Engineer: The target is cysteine and histidine-rich domain-containing protein 1-like, from Lophotrochozoa, and the sequence here may be one domain of it. The family is known for zinc-binding modules rich in cysteine and histidine.
Target sequence: MPGEKKDSKEVTVGTSCKNNGCKACYEGEESNTARCLYHPGFPVFHEGMKFWSCCNRKTSEFDQFLAQEGCETGTHLWVKPEVAGEKKSCRFDWHQTPSTVSLSIFAKVAVPEKCTITANRVRCVINIVFDGGKSLFEKDLVLREEIILESSSVKMLGTKVEINLKKAEAFSWPTLEFPVENGGS
The starting binder is a 70-residue minibinder.
Starting design: QDVYVVKVRQNGDVIYYFFNEETLKKLLEEFLELLKEFQKENGITLTEEEIEEFLRIFLKARYEEKFRRQ

Structure prediction before any mutation:
Amino acid sequence: MPGEKKDSKEVTVGTSCKNNGCKACYEGEESNTARCLYHPGFPVFHEGMKFWSCCNRKTSEFDQFLAQEGCETGTHLWVKPEVAGEKKSCRFDWHQTPSTVSLSIFAKVAVPEKCTITANRVRCVINIVFDGGKSLFEKDLVLREEIILESSSVKMLGTKVEINLKKAEAFSWPTLEFPVENGGS
Amino acid sequence: QDVYVVKVRQNGDVIYYFFNEETLKKLLEEFLELLKEFQKENGITLTEEEIEEFLRIFLKARYEEKFRRQ
Repeated sequence: MPGEKKDSKEVTVGTSCKNNGCKACYEGEESNTARCLYHPGFPVFHEGMKFWSCCNRKTSEFDQFLAQEGCETGTHLWVKPEVAGEKKSCRFDWHQTPSTVSLSIFAKVAVPEKCTITANRVRCVINIVFDGGKSLFEKDLVLREEIILESSSVKMLGTKVEINLKKAEAFSWPTLEFPVENGGS
Repeated sequence: QDVYVVKVRQNGDVIYYFFNEETLKKLLEEFLELLKEFQKENGITLTEEEIEEFLRIFLKARYEEKFRRQ
């Protein structure tokens, strides 16, 4: 039941507004009606200059561009929608070479715009919505060893999602996941 | 149908977003129209590298906006 998640999926105090140019953080239900200053336009990059199309305040520095206060008023956006599919297993295989680890998630009829994969050098978090939106595959992998993100890649194919992880050191992994934490608890 | 992957760095993580070809084509058409109007109004022309970076940020923003309420 969707209502069973009563404490961890609500907006947490301190969550940043997702509207472009807004710096506000959630402080409670009063924040839902609070005024949000945001950029309605889109980012423009030109010969090293960055600016929002809605207000044309040019800067050469990306951080300054992101820090520009919004030029229109609206309401805040705190949380992107949760992926609502029912959790379901699907075939999940992994293989390795001396230098790579390959994962295959055989999720049929995936819905690309509802899927994400998040990785760092020691973790890979997989969220795949499939069966036309009815099913959810979730896997949180604490990897056995380190990977090189820059040399790693992801593909979504017609019948599967492939994740190719470049090993930081070229030796055999006895397991995919670090044994103390099973990655998907 | 081809699926395209957009790779976004965030706080030491990499986030992979997926777009089917139809969705990406619609977003590209929207992007190109906005880009054309912006360049015309401001008398500027972006380099290919600038356009690619802008497109990636645009797609990330649209992906998150679309996903937010849909």
Where on the target does it sit?

Analyst: On a patch with two strands, T116 to N120 and V154 to M156, bordered by P112, E113 and K114 on one side and L149 and E150 on another. V83, C115 and S152 add loop surface. The binder's second strand lies against the target's T116 to N120 strand: V14 and Y16 pair backbone to backbone with the target's A119 and I117, while the F18 side chain covers P112, I117, V154 and M156. The binder's second helix reaches E113 and K114. All of this, structures and binding effects alike, comes from computation; nothing here has been measured at the bench.

Engineer: The starting design is the first template. Take Y63H, on the second helix. Y63's side chain hydrogen-bonds to the backbone of the target's P112, E113 and C115, and rests on E113. What happens with histidine?

Analyst: Computed binding goes up, and H63 enters the template. Histidine keeps a side-chain hydrogen bond to the backbone of E113 and now touches K114 and T116. It makes fewer hydrogen bonds than tyrosine, so their number doesn't explain the gain. A smaller, still polar ring may simply fit better here.

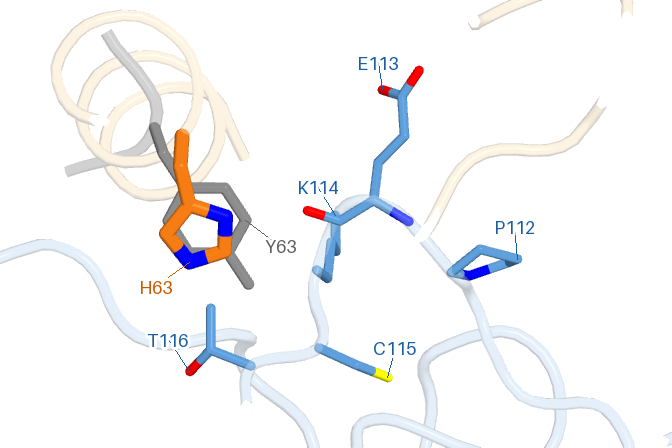
Close-up of Y63H, with the old side chain gray, the new one orange, and the target's P112, E113, K114, C115 and T116 blue. The close-ups each come from a single predicted structure, whose polar contacts are dashed; only those that persist from model to model count as bonds in the text.

Engineer: Next is N20S, at the end of the second strand. N20 has no steady contact with the target. Does a smaller polar residue change anything?

Analyst: Computed binding goes down, so N20 stays. The puzzle is that S20 gains hydrogen bonds to the target's E113, one of them from its own backbone. The binder also shifts in its pose, but the contacts alone don't explain the loss.

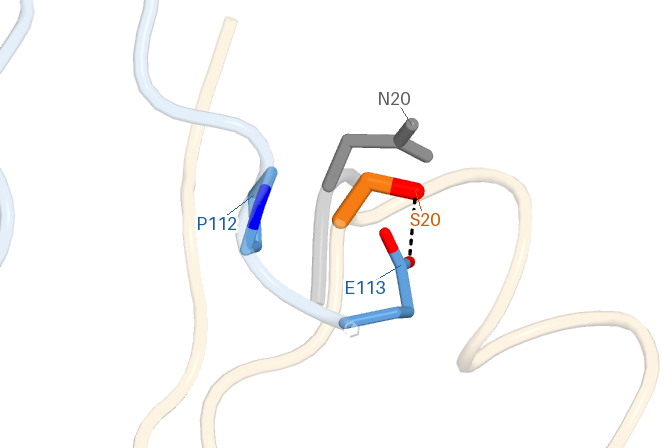
Close-up of N20S, the old binder laid onto the new pose, with the target's P112 and E113 drawn.

Engineer: K66Y is on the second helix, where K66 only grazes the target's E113. Would an aromatic ring do more?

Analyst: It touches more, yet computed binding goes down and the template keeps K66. Y66 rests firmly against E113. A likely reason is charge: lysine can offer a positive charge to acidic E113, and tyrosine can't.

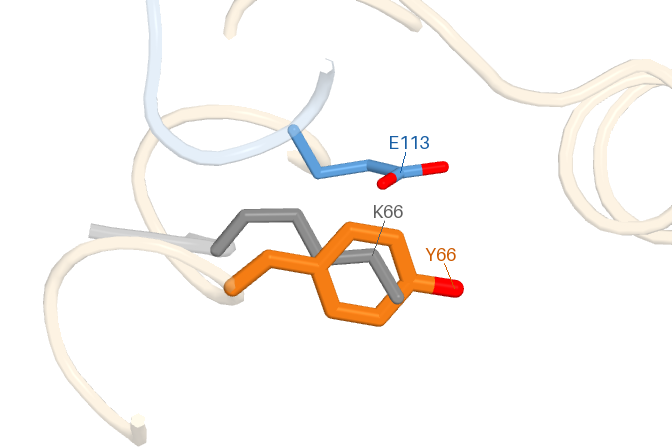
Close-up of K66Y beside the target's E113.

Engineer: L46V lies in a loop away from the strands. L46 touches the target's H46. What does trimming it to valine do?

Analyst: Computed binding goes down, and the template is unchanged. V46 has no steady target contact, and the binder's pose shifts. Valine is shorter than leucine, which probably costs it the reach to H46.

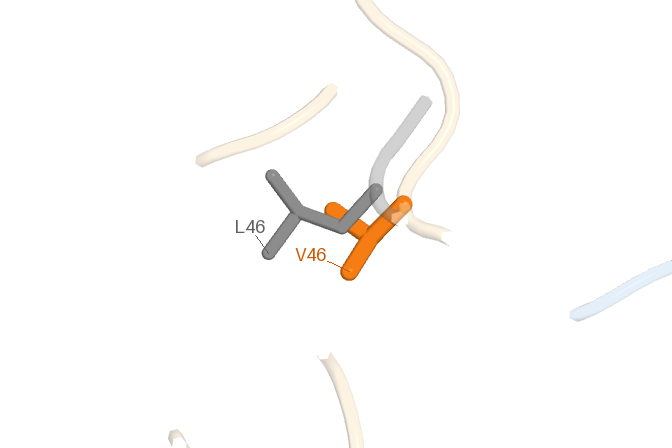
Close-up of L46V, the old binder laid onto the new pose, with no target residue close enough to be drawn.

Engineer: Now F67L, near the end of the second helix. F67 leans on the target's V83. Leucine is also greasy, but smaller and without a ring.

Analyst: Computed binding goes up, and L67 joins H63 in the template. L67 touches the target's K114 instead of V83, and neighboring K66 now rests on E113. The smaller side chain may let this end of the helix settle better, though that is an inference.

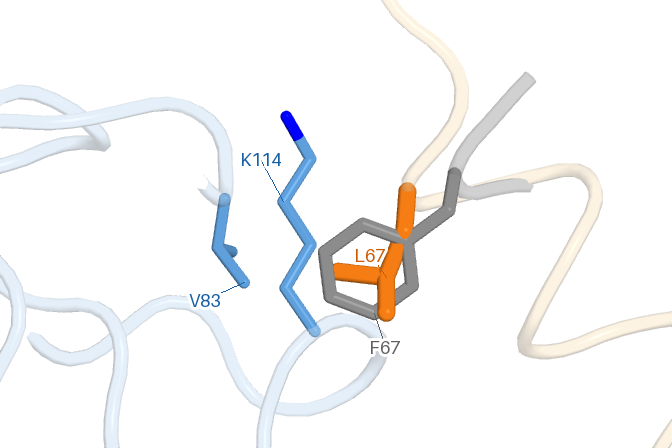
Close-up of F67L, the old binder laid onto the new pose, with the target's V83 and K114 drawn.

Engineer: I15G is in the middle of the second strand. I15 makes only light contact with the target's I117 and T118. Does it matter if the side chain goes?

Analyst: Computed binding goes down, so I15 stays. The light contacts at this position persist, but the binder's D13 loses T118 and its hydrogen bond to N120, while K7 gains hydrogen bonds to the backbone of L149 and S152. Glycine is flexible and tends to suit strands poorly, so the harm may come through the binder's own strand.

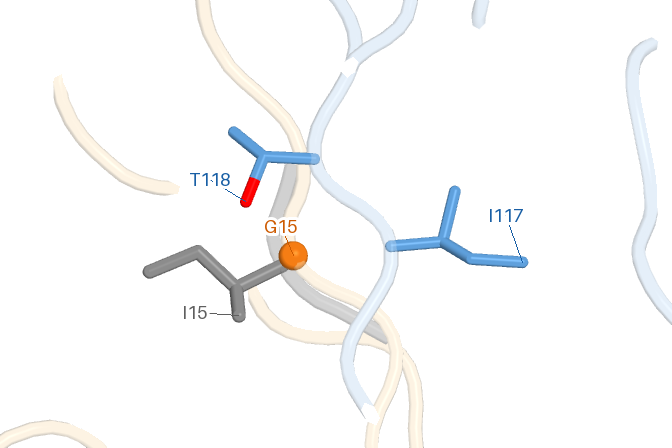
Close-up of I15G, the old binder laid onto the new pose, with the target's I117 and T118 drawn.

Engineer: Y16V is next door. Y16 pairs backbone to backbone with the target's I117, and its side chain covers I117 and V154. Valine could keep the pairing.

Analyst: It does keep it, but computed binding goes down sharply, and Y16 stays. V16 still touches I117 but loses V154. The pose shifts too, and the binder's F18 and R62 each lose a link to E113. Valine is probably too small to cover both target residues.

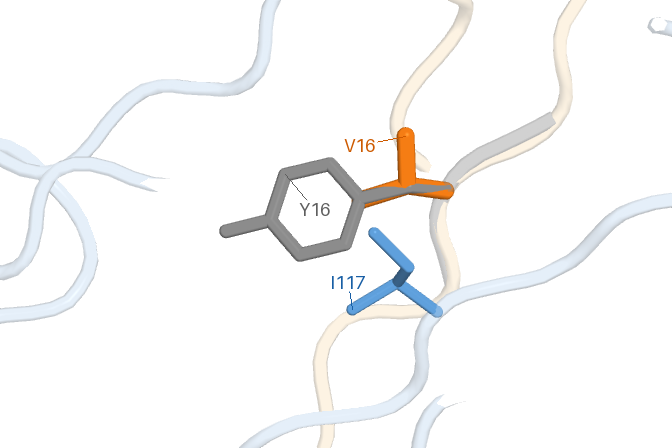
Close-up of Y16V, the old binder laid onto the new pose, with the target's I117 drawn.

Engineer: F18Y adds one hydroxyl. In the template, F18 covers P112, C115, T116, I117, V154 and M156 on the target, and its backbone bonds with that of E113.

Analyst: Computed binding goes down sharply, and F18 stays. Y18 still covers most of that surface and adds K155, but it loses T116 and the backbone bond to E113. The binder's K66 also comes away from E113. The likely problem is a polar group brought to a mostly greasy surface.

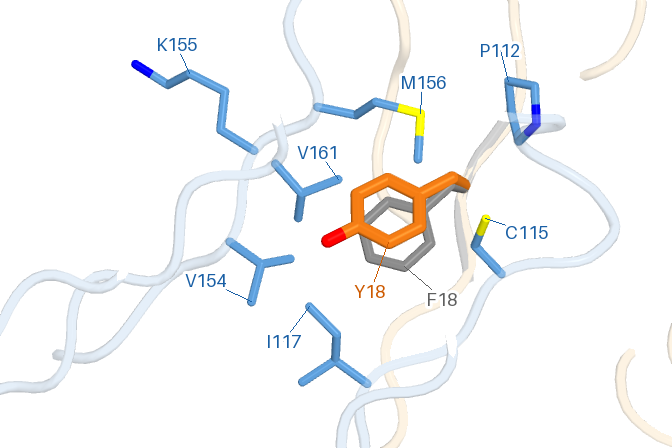
Close-up of F18Y, the old binder laid onto the new pose, with the target's P112, C115, I117, V154, K155 and M156 among the residues drawn.

Engineer: V14I adds a little grease on the same strand. V14 pairs backbone to backbone with the target's A119 and touches L149.

Analyst: Computed binding holds level, so the template keeps V14. I14 makes the same backbone pairing and the same contact with L149. The two side chains are close in size and character, which fits the flat result.

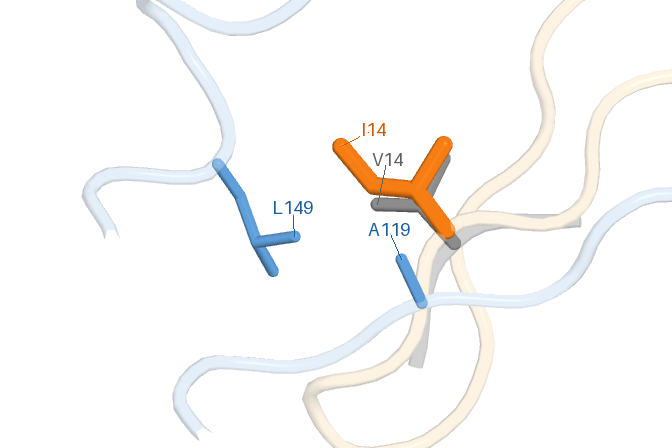
Close-up of V14I, the old binder laid onto the new pose, with the target's A119 and L149 drawn.

Engineer: Y17N swaps a ring for a small polar side chain. Y17 rests on the target's T116.

Analyst: Computed binding goes down sharply, and Y17 stays. N17 hardly reaches T116. The effects spread across the binder: F19 and R62 lose their contacts with E113, and H63 loses C115. Asparagine probably lacks the bulk and the ring to cover T116.

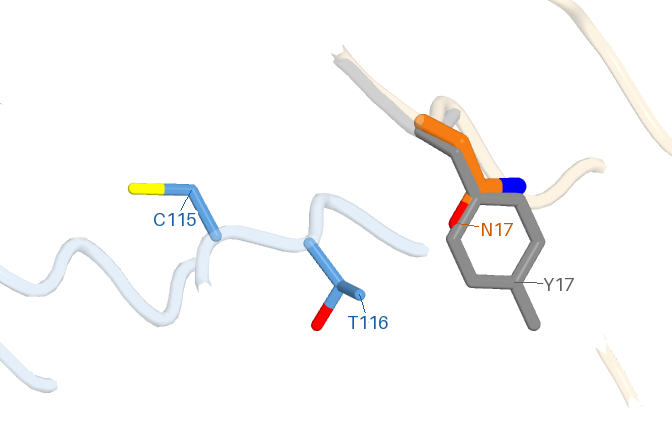
Close-up of Y17N, with the target's C115 and T116 drawn.

Engineer: F19L is one step past F18. F19 sits against the target's E113. Can leucine stand in?

Analyst: Not in the predictions: computed binding goes down, and the template keeps F19. L19 still touches E113, but the neighboring F18 loses its backbone bond to that residue. Losing the ring may disturb the strand's end, though the contacts give only a partial explanation.

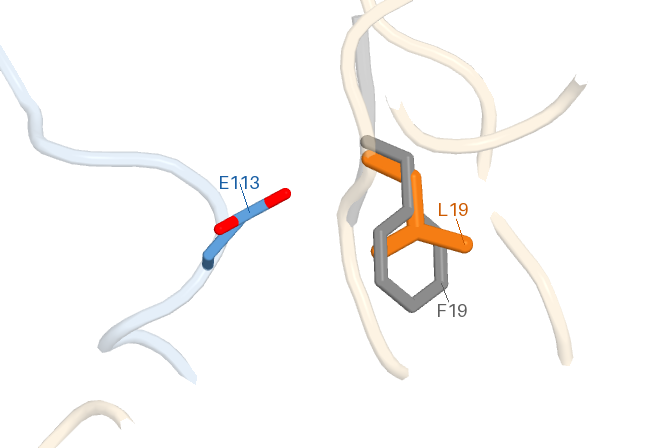
Close-up of F19L, the old binder laid onto the new pose, with the target's E113 drawn.

Engineer: Back to position 63 with H63K. In the template, H63's side chain hydrogen-bonds to the backbone of E113 and touches K114, C115 and T116.

Analyst: Computed binding goes down, so H63 stays. K63 touches only T116, the pose shifts, and K66 loses E113. The missing hydrogen bond to E113's backbone is one likely cost; a second positive charge near the target's K114 may be another.

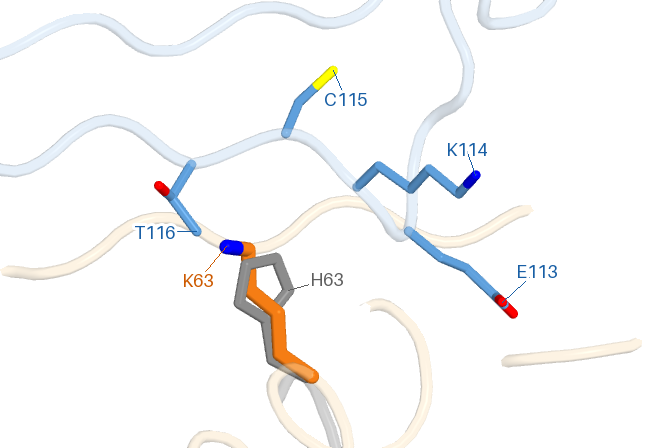
Close-up of H63K, the old binder laid onto the new pose, with the target's E113, K114, C115 and T116 drawn.

Engineer: Y16I tries a larger aliphatic than valine at position 16, where Y16 covers I117 and V154 and pairs with I117's backbone.

Analyst: Computed binding goes down sharply again, and Y16 stays. The predicted pose is too uncertain to read contacts from. Since valine and isoleucine both fail to replace tyrosine in the predictions, the aromatic ring itself may matter here.

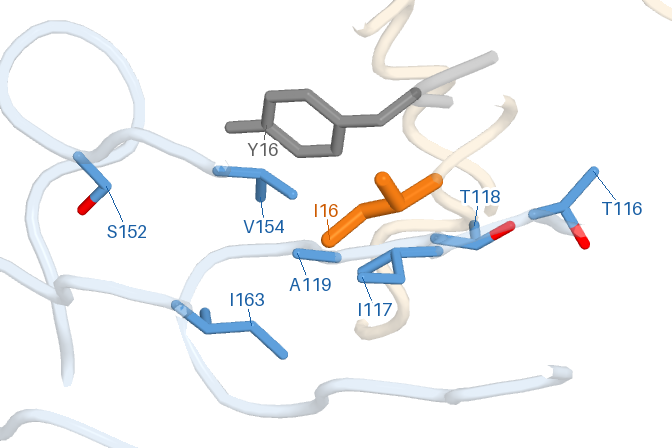
Close-up of Y16I, the variant laid onto the earlier design's pose, with the target's I117, A119 and V154 among the residues drawn.

Engineer: H63I puts a purely greasy side chain where H63 bonds to E113's backbone and touches K114, C115 and T116.

Analyst: Computed binding goes down sharply, and H63 stays. I63 only brushes E113, the pose shifts, and both R62 and K66 lose their contacts with E113. Isoleucine's side chain can't form a hydrogen bond, which likely explains part of the drop.

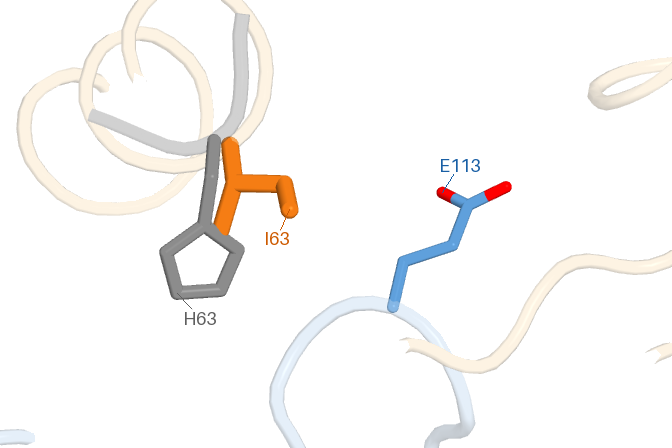
Close-up of H63I, the old binder laid onto the new pose, with the target's E113 drawn.

Engineer: R9K keeps the positive charge on the first strand. R9 makes a salt bridge with the target's E150 in the starting design, but only light contact with it in the template.

Analyst: Computed binding is essentially unchanged, so R9 stays. K9 has no steady target contact. With so little contact to lose, a flat result is reasonable.

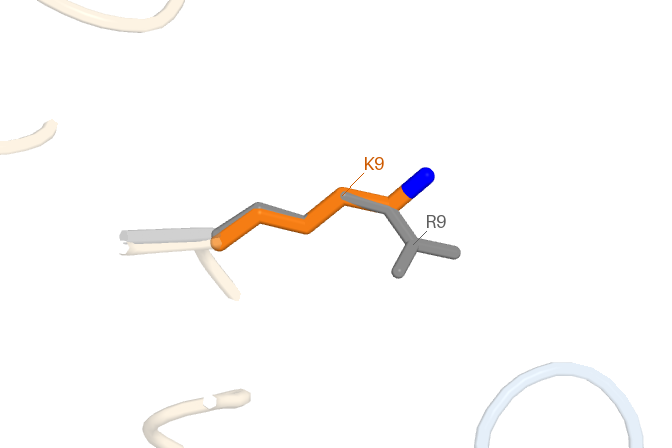
Close-up of R9K, the old binder laid onto the new pose, with no target residue close enough to be drawn.

Engineer: That completes the set. Which design comes out best?

Analyst: The template carrying Y63H and F67L, whose computed binding is far above the starting design's. Each edit raises it in its own step.
Final design: QDVYVVKVRQNGDVIYYFFNEETLKKLLEEFLELLKEFQKENGITLTEEEIEEFLRIFLKARHEEKLRRQ

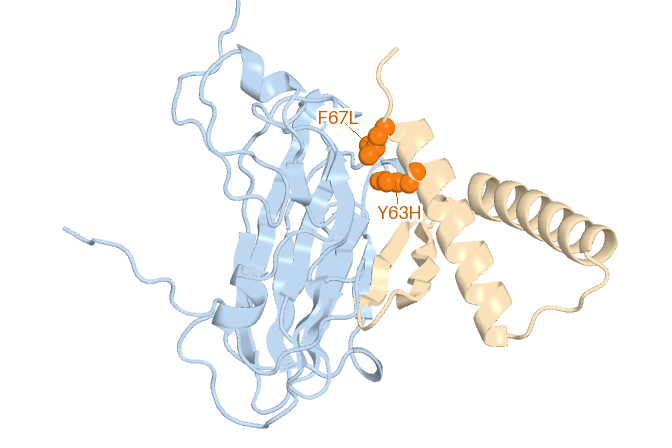
The whole final complex, with the target pale blue, the binder pale orange, and the side chains that differ from the start shown as orange spheres.

Engineer: So what does this target want from a binder?

Analyst: The predictions favor a strand laid along T116 to N120, with aromatic residues at its core. Position 16 wants tyrosine over I117 and V154, and branched aliphatics do badly there. Position 18 wants a ring without a hydroxyl. Position 17 favors tyrosine over asparagine, and 19 favors phenylalanine over leucine, each from a single comparison. Position 14 accepts valine or isoleucine, while glycine at 15 is best avoided.

On the second helix, position 63 wants a polar ring that can hydrogen-bond to E113's backbone: histidine beats tyrosine, and lysine and isoleucine both fall short. Position 67 favors leucine over phenylalanine. Near acidic E113, the predictions favor keeping lysine at 66, and R62 forms a salt bridge there in the final design. Position 9 tolerates arginine or lysine.

More contacts don't guarantee better computed binding, as N20S and K66Y show. Those two losses, like the reasons offered throughout, remain open to other explanations.